# Ranked variants of a minibinder against a DUF3224 protein

The target is a bacterial DUF3224 domain-containing protein. Its site is a stretch of β-strands bearing aromatic and aliphatic side chains, bordered by loops.

Target sequence: MKATARFDVTGWDETPYGEEGDGPHLSEALVVKEYRGDLEGAARARVLMCRADREGPLQDAGYIASERVAGRLAGREGTFVLQHWGIAAAGSPPRTAGHVVPGSGTGELAGLSGTMEIGVDADGRHTLDLEYRIDQRP

Starting binder, 78 residues: SKEEIIEAFLKDLDEKALEIYFKYKESGDKESFVKEVRELFDRLVKKHGLDPEEVEKILYWAIYQYLNAFDGEPRIKV

Structure prediction before any mutation:
Amino acid sequence: MKATARFDVTGWDETPYGEEGDGPHLSEALVVKEYRGDLEGAARARVLMCRADREGPLQDAGYIASERVAGRLAGREGTFVLQHWGIAAAGSPPRTAGHVVPGSGTGELAGLSGTMEIGVDADGRHTLDLEYRIDQRP
Amino acid sequence: SKEEIIEAFLKDLDEKALEIYFKYKESGDKESFVKEVRELFDRLVKKHGLDPEEVEKILYWAIYQYLNAFDGEPRIKV
């Protein structure tokens, strides 16, 4: 099954944790999101980030995230956890990937599993593409 | 291979879009930046013989990253 949603980042609380000076910038963040579309709800993500120490657009950077979503997926109400990552490298296509953590679904989303990708659409809005299953334990 | 063509396109795009960014960085003229990058994208798609639909997400991602850089807050999409 496929679901498509857009999201807004409504909170970004970032704290550096790496050494100051030469070398990459390391930070952690609490990121708050609002989803609309096939997924409607709110999420909080804990993120670890690394980016090259340079001015300009974000090239040569990466993140890992663990994100708890509370809301409604294609009419099913509950919560679930996404774990996802992304890389940006000069001369390569940007990549994101992730999955629903098995066993993390609650309520009507119990038994949810799947894979995901974060993107940007033509209007500059953040997107989530989710390919999922809902398996019920016999 | 298609993968090699796309990699060459991306390298070309990255180099030239960065030049456009520094052209407008001090003025903060995001509109002119976006216009020139879209025109660059169209030229490079033709130059490398690509279908625009195959690589348009790369354009959307690039514009997002550069606009954040104008604000001094390069942000990873999460």
């Amino acid at each position: 099954m496929k679901a498509t949603a857009r999201f807004d980042v409504t909170g970004w609380d970032e704290t550096p944790y790496g050494e100051e000076g030469d070398g990459p910038h390391l930070s952690e963040a609490l990121v708050v999101k609002e989803y609309r579309g096939d997924l409607e709800g709110a999420a909080r993500a804990r993120v670890l980030m690394c980016r090259a120490d340079r001015e300009g657009p974000l090239q040569d950077a990466g993140y890992i995230a663990s994100e708890r979503v509370a809301g409604r997926l294609a009419g099913r109400e509950g919560t679930f956890v996404l774990q996802h990552w992304g890389i940006a490298a000069a001369g390569s296509p940007p990549r994101t990937a992730g999955h629903v953590v098995p066993g993390s679904g609650t309520g009507e989303l119990a038994g949810l599993s799947g894979t995901m990708e974060i993107g940007v659409d033509a209007d500059g809005r953040h997107t989530l593409d989710l390919e999922y299953r809902i398996d019920q334990r016999p | 291979s298609k993968e090699e063509i796309i990699e060459a396109f991306l390298k070309d795009l990255d180099e030239k879009a960065l030049e456009i960014y520094f052209k407008y960085k001090e003025s903060g003229d995001k509109e002119s930046f976006v216009k020139e990058v879209r025109e660059l994208f169209d030229r490079l798609v033709k130059k490398h013989g690509l279908d625009p639909e195959e690589v348009e997400k790369i354009l959307y991602w690039a514009i997002y990253q550069y606009l954040n850089a104008f604000d001094g807050e390069p942000r990873i999409k999460v």

All structures are predicted, and effects on binding are computed from those interfaces rather than measured. Each design is made from, and compared with, the best so far, called the incumbent. Changes always refer to binder residues.

## Design 1: Tyr66→Met/Arg75→Ile

Tyr66→Met/Arg75→Ile ranks about level with the starting binder. The changes replace an aromatic ring in helix 3 with a flexible side chain and remove a positive charge from the binder's tail, its C-terminal loop. Neither version is placed reliably on the target, so contacts cannot explain the result. The start remains the incumbent.

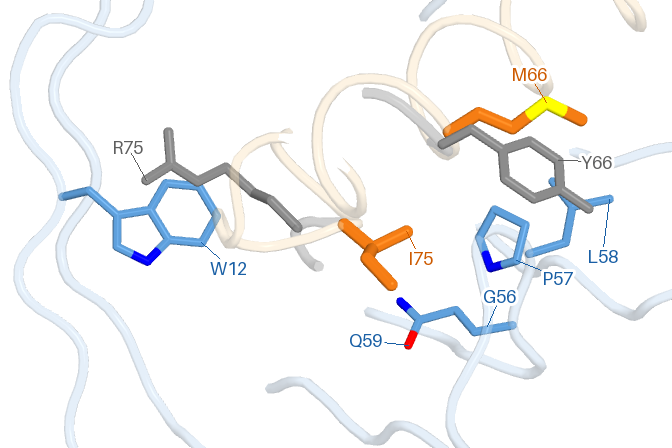
Tyr66→Met/Arg75→Ile with target Trp12, Pro57, Leu58 and Gln59; old side chains are gray, new ones orange and target residues blue. Each close-up shows one of several predicted models, with close polar atoms joined by dashes; the discussion ignores those that don't recur across predictions.

## Design 2: Asp14→Asn/Arg75→Met

With Asp14→Asn/Arg75→Met, predicted binding is essentially unchanged. Helix 1 loses a negative charge and the tail a positive one, but the binder's placement stays uncertain. Neither change is kept.

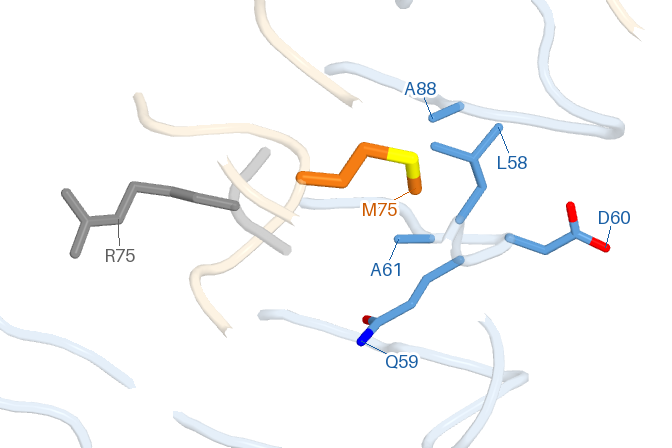
Arg75→Met with target Leu58, Gln59, Asp60 and Ala88, the old binder laid onto the new pose.

## Design 3: Ile76→Trp

Ile76→Trp scores about the same as the incumbent. The isoleucine has no dependable position, whereas the tryptophan is modelled against target Leu58, Gly62, Tyr63, Gly86, Ile87 and Ala88. A broad ring can cover the surface that glycine and alanine leave exposed, yet these tail contacts bring no clear gain, and the change is dropped.

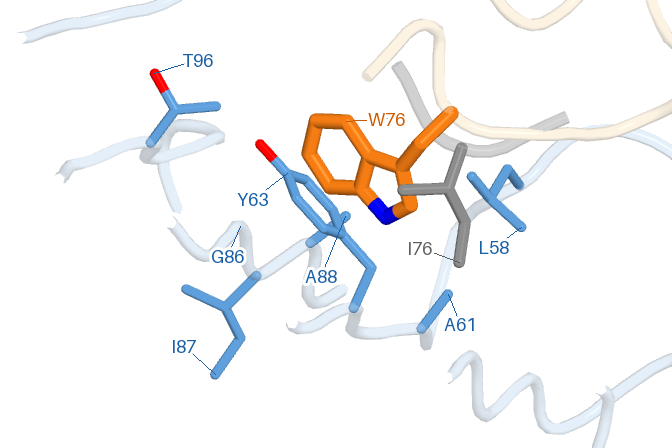
Ile76→Trp with target Leu58, Tyr63, Gly86, Ile87 and Ala88.

## Design 4: Lys77→Arg

Computed binding holds steady with Lys77→Arg. The tail keeps its positive charge, now spread over a flat guanidinium group, and neither side chain has a partner that can be assigned with confidence. Lysine stays.

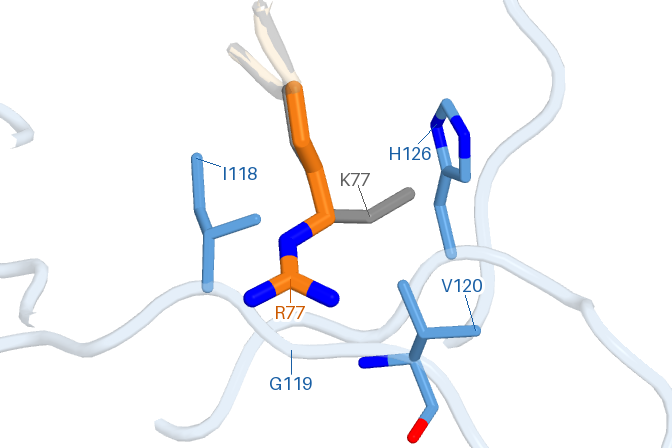
Lys77→Arg with target Ile118, Gly119, Val120 and His126.

## Design 5: Ala69→Ser

Ala69→Ser is expected neither to help nor to hurt. It adds a hydroxyl to a small side chain in helix 3, with the binding geometry unresolved before and after. The start is still the incumbent.

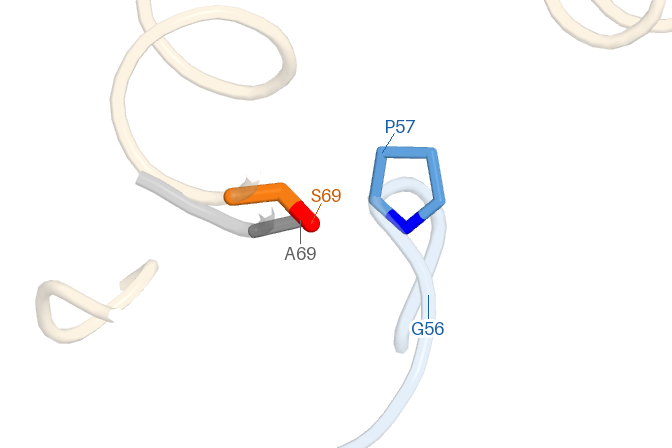
Ala69→Ser with target Gly56 and Pro57.

## Design 6: Val78→Pro

Val78→Pro ranks better and becomes the incumbent. The binder's last residue, previously without a reliable placement, now rests against Trp12, Val47 and Tyr63 on the target's strands. Proline's ring sits well against aromatic faces and restricts its own backbone. A plausible reading is that it gives the tail an anchor on this hydrophobic patch.

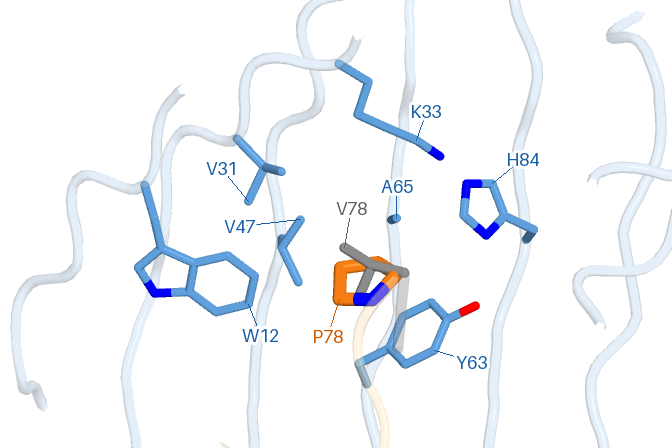
Val78→Pro with target Trp12, Lys33, Val47 and Tyr63.

## Design 7: Arg75→Pro

Predicted binding is stronger with Arg75→Pro, which is carried forward. The arginine lies along target Leu58, Ala88 and Ala89 and forms a salt bridge with target Asp60, but it also sits near the like charge of target Arg54. Proline makes compact contacts with target Ala61 and Ala88, and neighbouring binder Ile76 gains contact with target Ile87.

Relief of repulsion and a better seated tail may outweigh the lost salt bridge. Removing the charge does not help in designs 1 and 2, though both lack Pro78 and carry a second change.

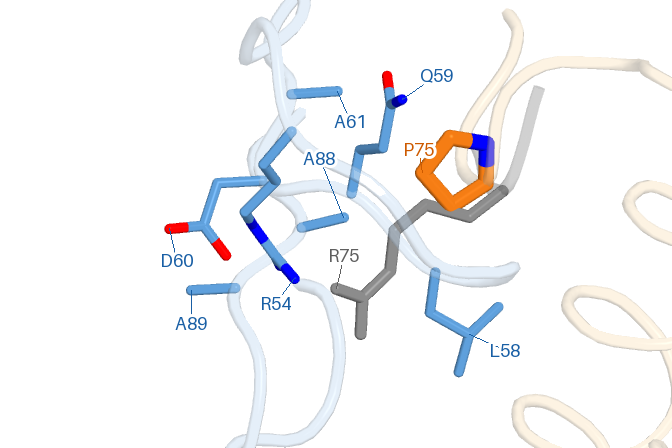
Arg75→Pro with target Arg54, Asp60, Ala61 and Ala88.

## Design 8: Leu10→Ile

Leu10→Ile leaves the ranking about where it is. In helix 1, leucine grazes target Gly91 and Pro93, while isoleucine sits more firmly against Gly91. The two have the same size and similar hydrophobicity, which may be why this target loop hardly distinguishes them. The incumbent keeps leucine.

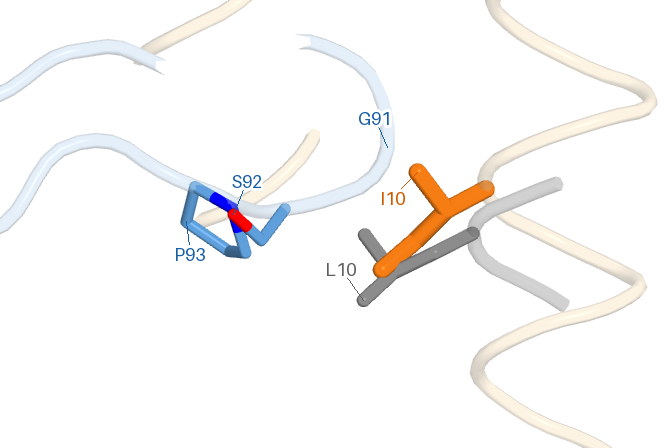
Leu10→Ile with target Gly91, Ser92 and Pro93.

## Design 9: Arg38→Tyr/Tyr64→Ser

Arg38→Tyr/Tyr64→Ser scores below the incumbent and is discarded. Arg38, in binder helix 2, donates a hydrogen bond to the backbone of target Ala122, a residue that tyrosine only brushes. Tyr64, in helix 3, lies against target Val120, Gly124 and His126 and hydrogen bonds to the histidine; the much shorter serine retains only Val120. In the tail, contact with target Trp12 passes from Lys77 to Pro74.

The lost hydrogen bonds and aromatic surface probably account for the decline, but its division between the two changes is unknown.

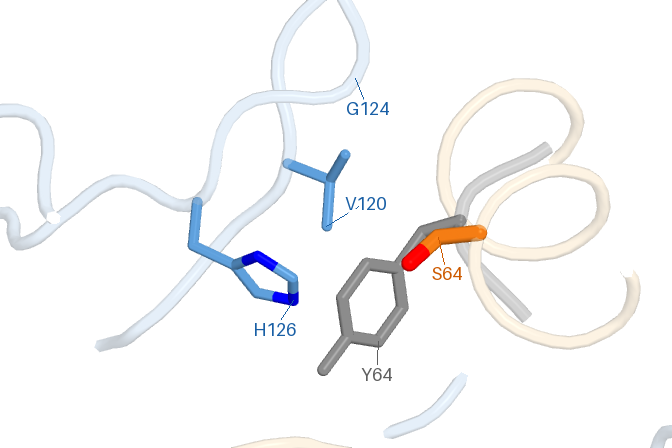
Tyr64→Ser with target Val120, Gly124 and His126.

## Design 10: Leu10→Ile/Tyr60→Lys/Pro75→Tyr

Computed binding goes down sharply with Leu10→Ile/Tyr60→Lys/Pro75→Tyr, so the incumbent stands. Beforehand, Tyr60 in helix 3 covers target Val120, Asp121 and Ala122, and binder Pro75 meets target Ala61 and Ala88. Afterwards the binder has no reliable placement.

Since Leu10→Ile is neutral alone, suspicion falls on the new charge at position 60, the bulkier residue and freer backbone at 75, or the combination. The contacts cannot separate these possibilities.

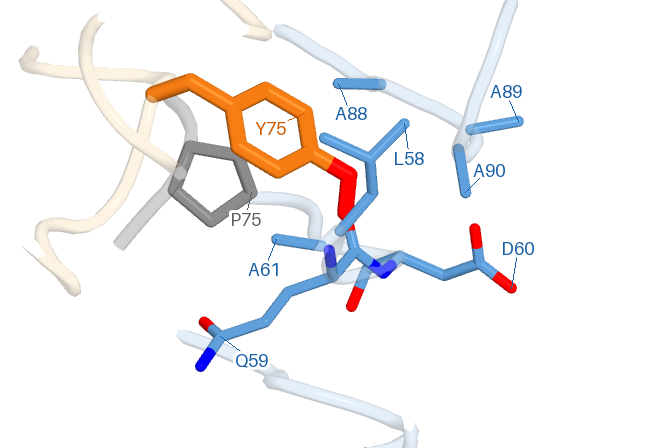
Pro75→Tyr with target Leu58, Gln59, Ala61 and Ala88.

## Design 11: Ile63→Arg/Lys77→Trp/Pro78→Ile

Ile63→Arg/Lys77→Trp/Pro78→Ile is expected to hurt, and none of it is kept. Position 63 in helix 3 stays peripheral, skimming target Asp123 before and Ala122 after. Binder Lys77 lies against target Trp12 and His126, whereas tryptophan goes to target Ala61, Gly62, Tyr63, Gly86 and Ala88. Ile78 keeps the proline's partners, adding target Met49 and a backbone hydrogen bond to target Lys33.

The pose shifts as well. Helix 1 gains contacts with the target loops, but binder Arg38 loses its hydrogen bond to target Ala122, and binder Pro74 and Pro75 leave target Met49 and Ala61, respectively. The new contacts apparently do not repay the disturbance, though no single change can be blamed.

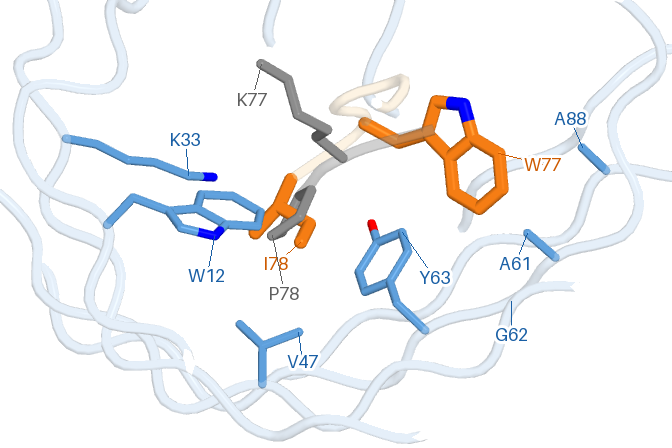
Lys77→Trp/Pro78→Ile with target Trp12, Lys33, Val47, Tyr63 and Ala88.

## Design 12: Asp14→Tyr/Leu18→Glu/Tyr60→Asn

Asp14→Tyr/Leu18→Glu/Tyr60→Asn scores above the incumbent and replaces it. In helix 1, Asp14 hardly reaches target Leu58 and Gly91, while tyrosine spreads across both, along with Ser92 and Pro93. Binder Glu18 keeps the leucine's contact with target Pro57, and Asn60 keeps the tyrosine's contacts with target Val120, Asp121 and Ala122.

Elsewhere, binder Phe22 reaches target Pro57, Trp61 reaches target Pro93, and Gln65 hydrogen bonds to the backbone of target Ser92. The tail gives up contacts from Pro74 to target Met49 and from Lys77 to target His126. An aromatic ring should suit these largely nonpolar loops better than a short carboxylate, but the gain belongs to all three changes together.

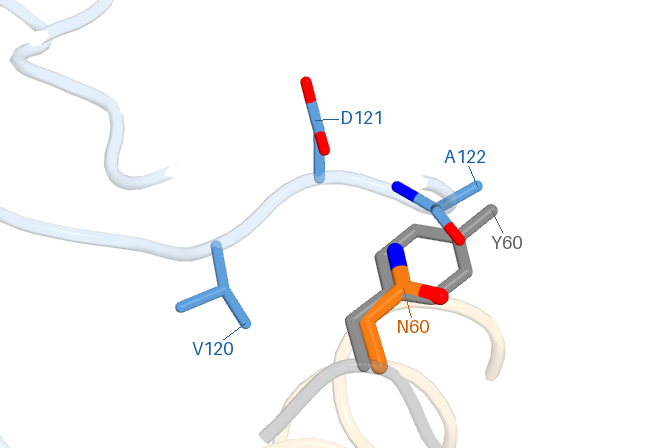
Tyr60→Asn with target Val120, Asp121 and Ala122.

## Design 13: Ile58→Thr

Ile58→Thr makes little difference to predicted binding. The isoleucine in helix 3 leans on target Pro93, which the smaller, more polar threonine only just reaches. Close contact here seems dispensable, perhaps because binder Tyr14 and Trp61 also cover that proline. Isoleucine is retained.

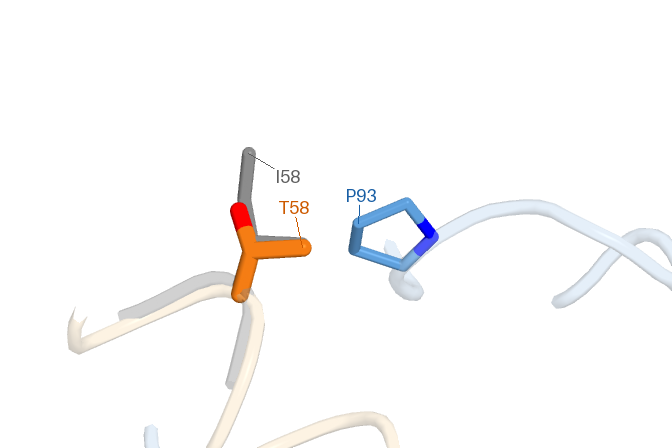
Ile58→Thr with target Pro93.

## Design 14: Phe22→Tyr

Phe22→Tyr ranks alongside the incumbent and is not adopted. Either ring extends from helix 1 to target Pro57, and the added hydroxyl finds no evident partner on the target.

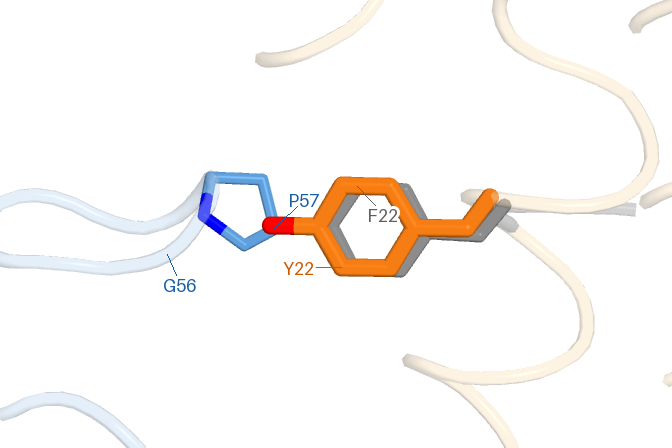
Phe22→Tyr with target Gly56 and Pro57.

## Design 15: Phe22→Ser

With Phe22→Ser, computed binding stays about the same. Serine gives up the ring's contact with target Pro57 and forms no lasting replacement. Taken with design 14, this suggests that position 22 contributes little despite touching the target. Phenylalanine stays.

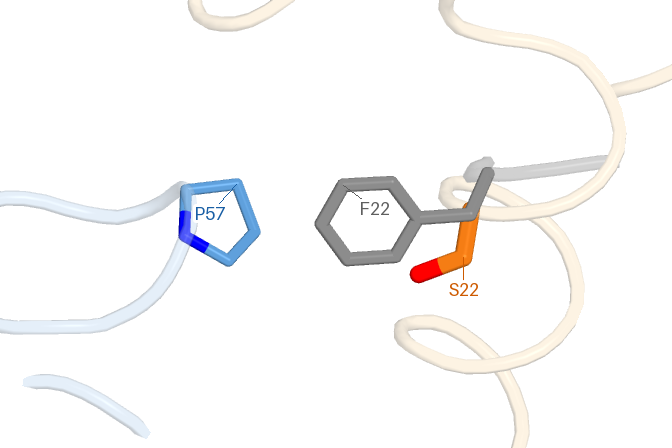
Phe22→Ser with target Pro57.

## Design 16: Pro78→Met

Pro78→Met scores on a par with the incumbent, which keeps proline. Of target Trp12, Val47 and Tyr63, methionine holds only Tyr63, while the backbone of binder Lys77 gains a hydrogen bond to target His126. That bond may offset the lost packing. Proline's ring therefore appears replaceable in this background, despite its advantage over valine in design 6.

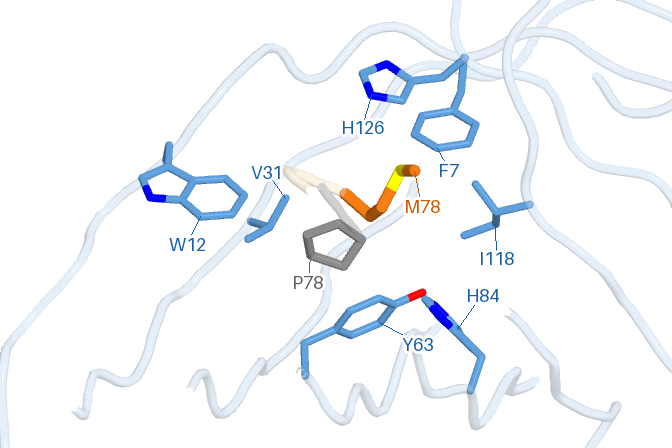
Pro78→Met with target Phe7, Trp12, Tyr63 and His126.

## Design 17: Pro74→Glu

Pro74→Glu is expected to have little effect and is left behind. This tail proline makes only glancing contact with target Arg51 and Gln59, and glutamate brings a negative charge near target Glu14. Binder Lys77 regains target His126, while binder Gln65 and Pro75 lose target Leu58 and Ala61, respectively. Any repulsion seems mild or balanced by the rearrangement.

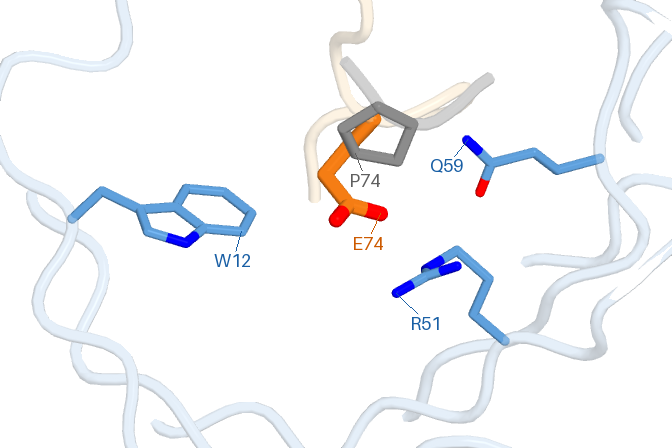
Pro74→Glu with target Trp12, Arg51 and Gln59.

## Design 18: Leu10→Ile/Pro75→His

Computed binding goes up with Leu10→Ile/Pro75→His, and both changes are kept. Binder position 10 touches target Pro93 either way. At 75, proline meets target Gln59, Ala61 and Ala88, whereas histidine lies along target Leu58 and Gln59 and makes a backbone hydrogen bond to Gln59. Binder Lys77 recovers target His126, and binder Gln65 loses target Leu58.

Leu10→Ile is neutral in design 8, so histidine is the likelier contributor, although that comparison uses an earlier incumbent. Releasing proline's constraint may let the backbone pair with the target loop without restoring arginine's full charge.

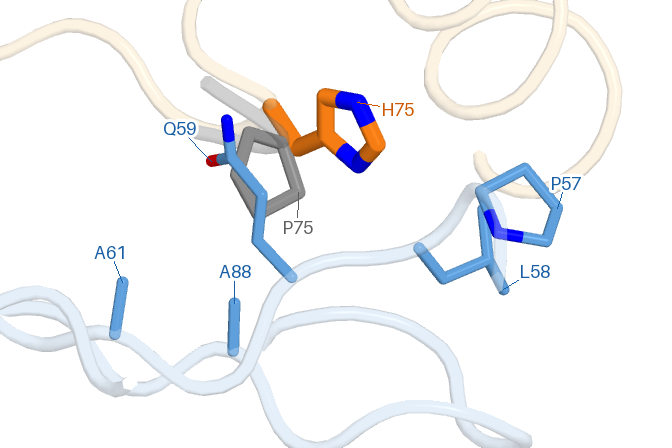
Pro75→His with target Leu58, Gln59, Ala61 and Ala88.

## The overall best design

Design 18 ranks far better than the start, and its interface is predicted with confidence. It carries Leu10→Ile/Asp14→Tyr/Leu18→Glu/Tyr60→Asn/Arg75→His/Val78→Pro.

Final sequence: SKEEIIEAFIKDLYEKAEEIYFKYKESGDKESFVKEVRELFDRLVKKHGLDPEEVEKILNWAIYQYLNAFDGEPHIKP

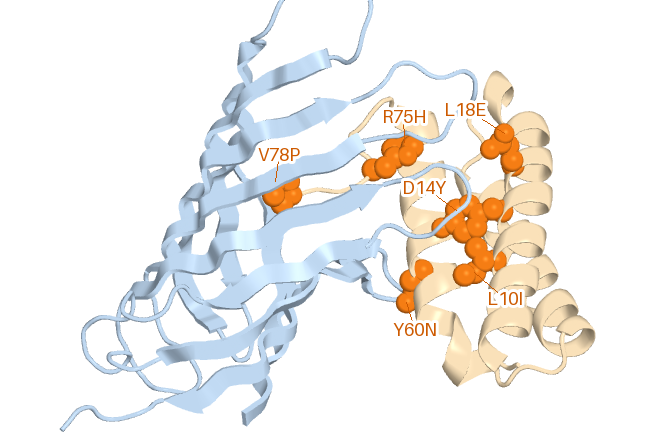
The final complex, with the target pale blue, the binder pale orange and side chains that differ from the start as orange spheres.

## What this target wants from a binder

The predictions favor a tail laid across the target's strands. Binder Pro78 fits against target Trp12, Val47 and Tyr63, with its backbone hydrogen bonded to target Lys33; methionine is also tolerated. Hydrophobic Ile76 covers the patch around target Tyr63 and Ile87, and the long Lys77 side chain runs along target Val9, Trp12 and His126. At binder position 75, proline ranks above arginine, and histidine, tested alongside Ile10, ranks higher still.

On the helices, the favored arrangement combines aromatic cover with hydrogen bonds. Binder Tyr14 and Trp61 meet the loop around target Pro93, with Tyr14 supported only as a set with Glu18 and Asn60. Binder Arg38, Tyr64 and Gln65 hydrogen bond to target Ala122, His126 and Ser92, respectively. Binder positions 22 and 58 accept smaller polar residues.

The predictions disfavor giving up Arg38 and Tyr64 together, the combination containing Lys60 and Tyr75, and the pose-shifting set of Arg63, Trp77 and Ile78. Added bulk or contact alone is not enough: they favor changes that keep both the tail's seat and the helices' hydrogen bonds intact.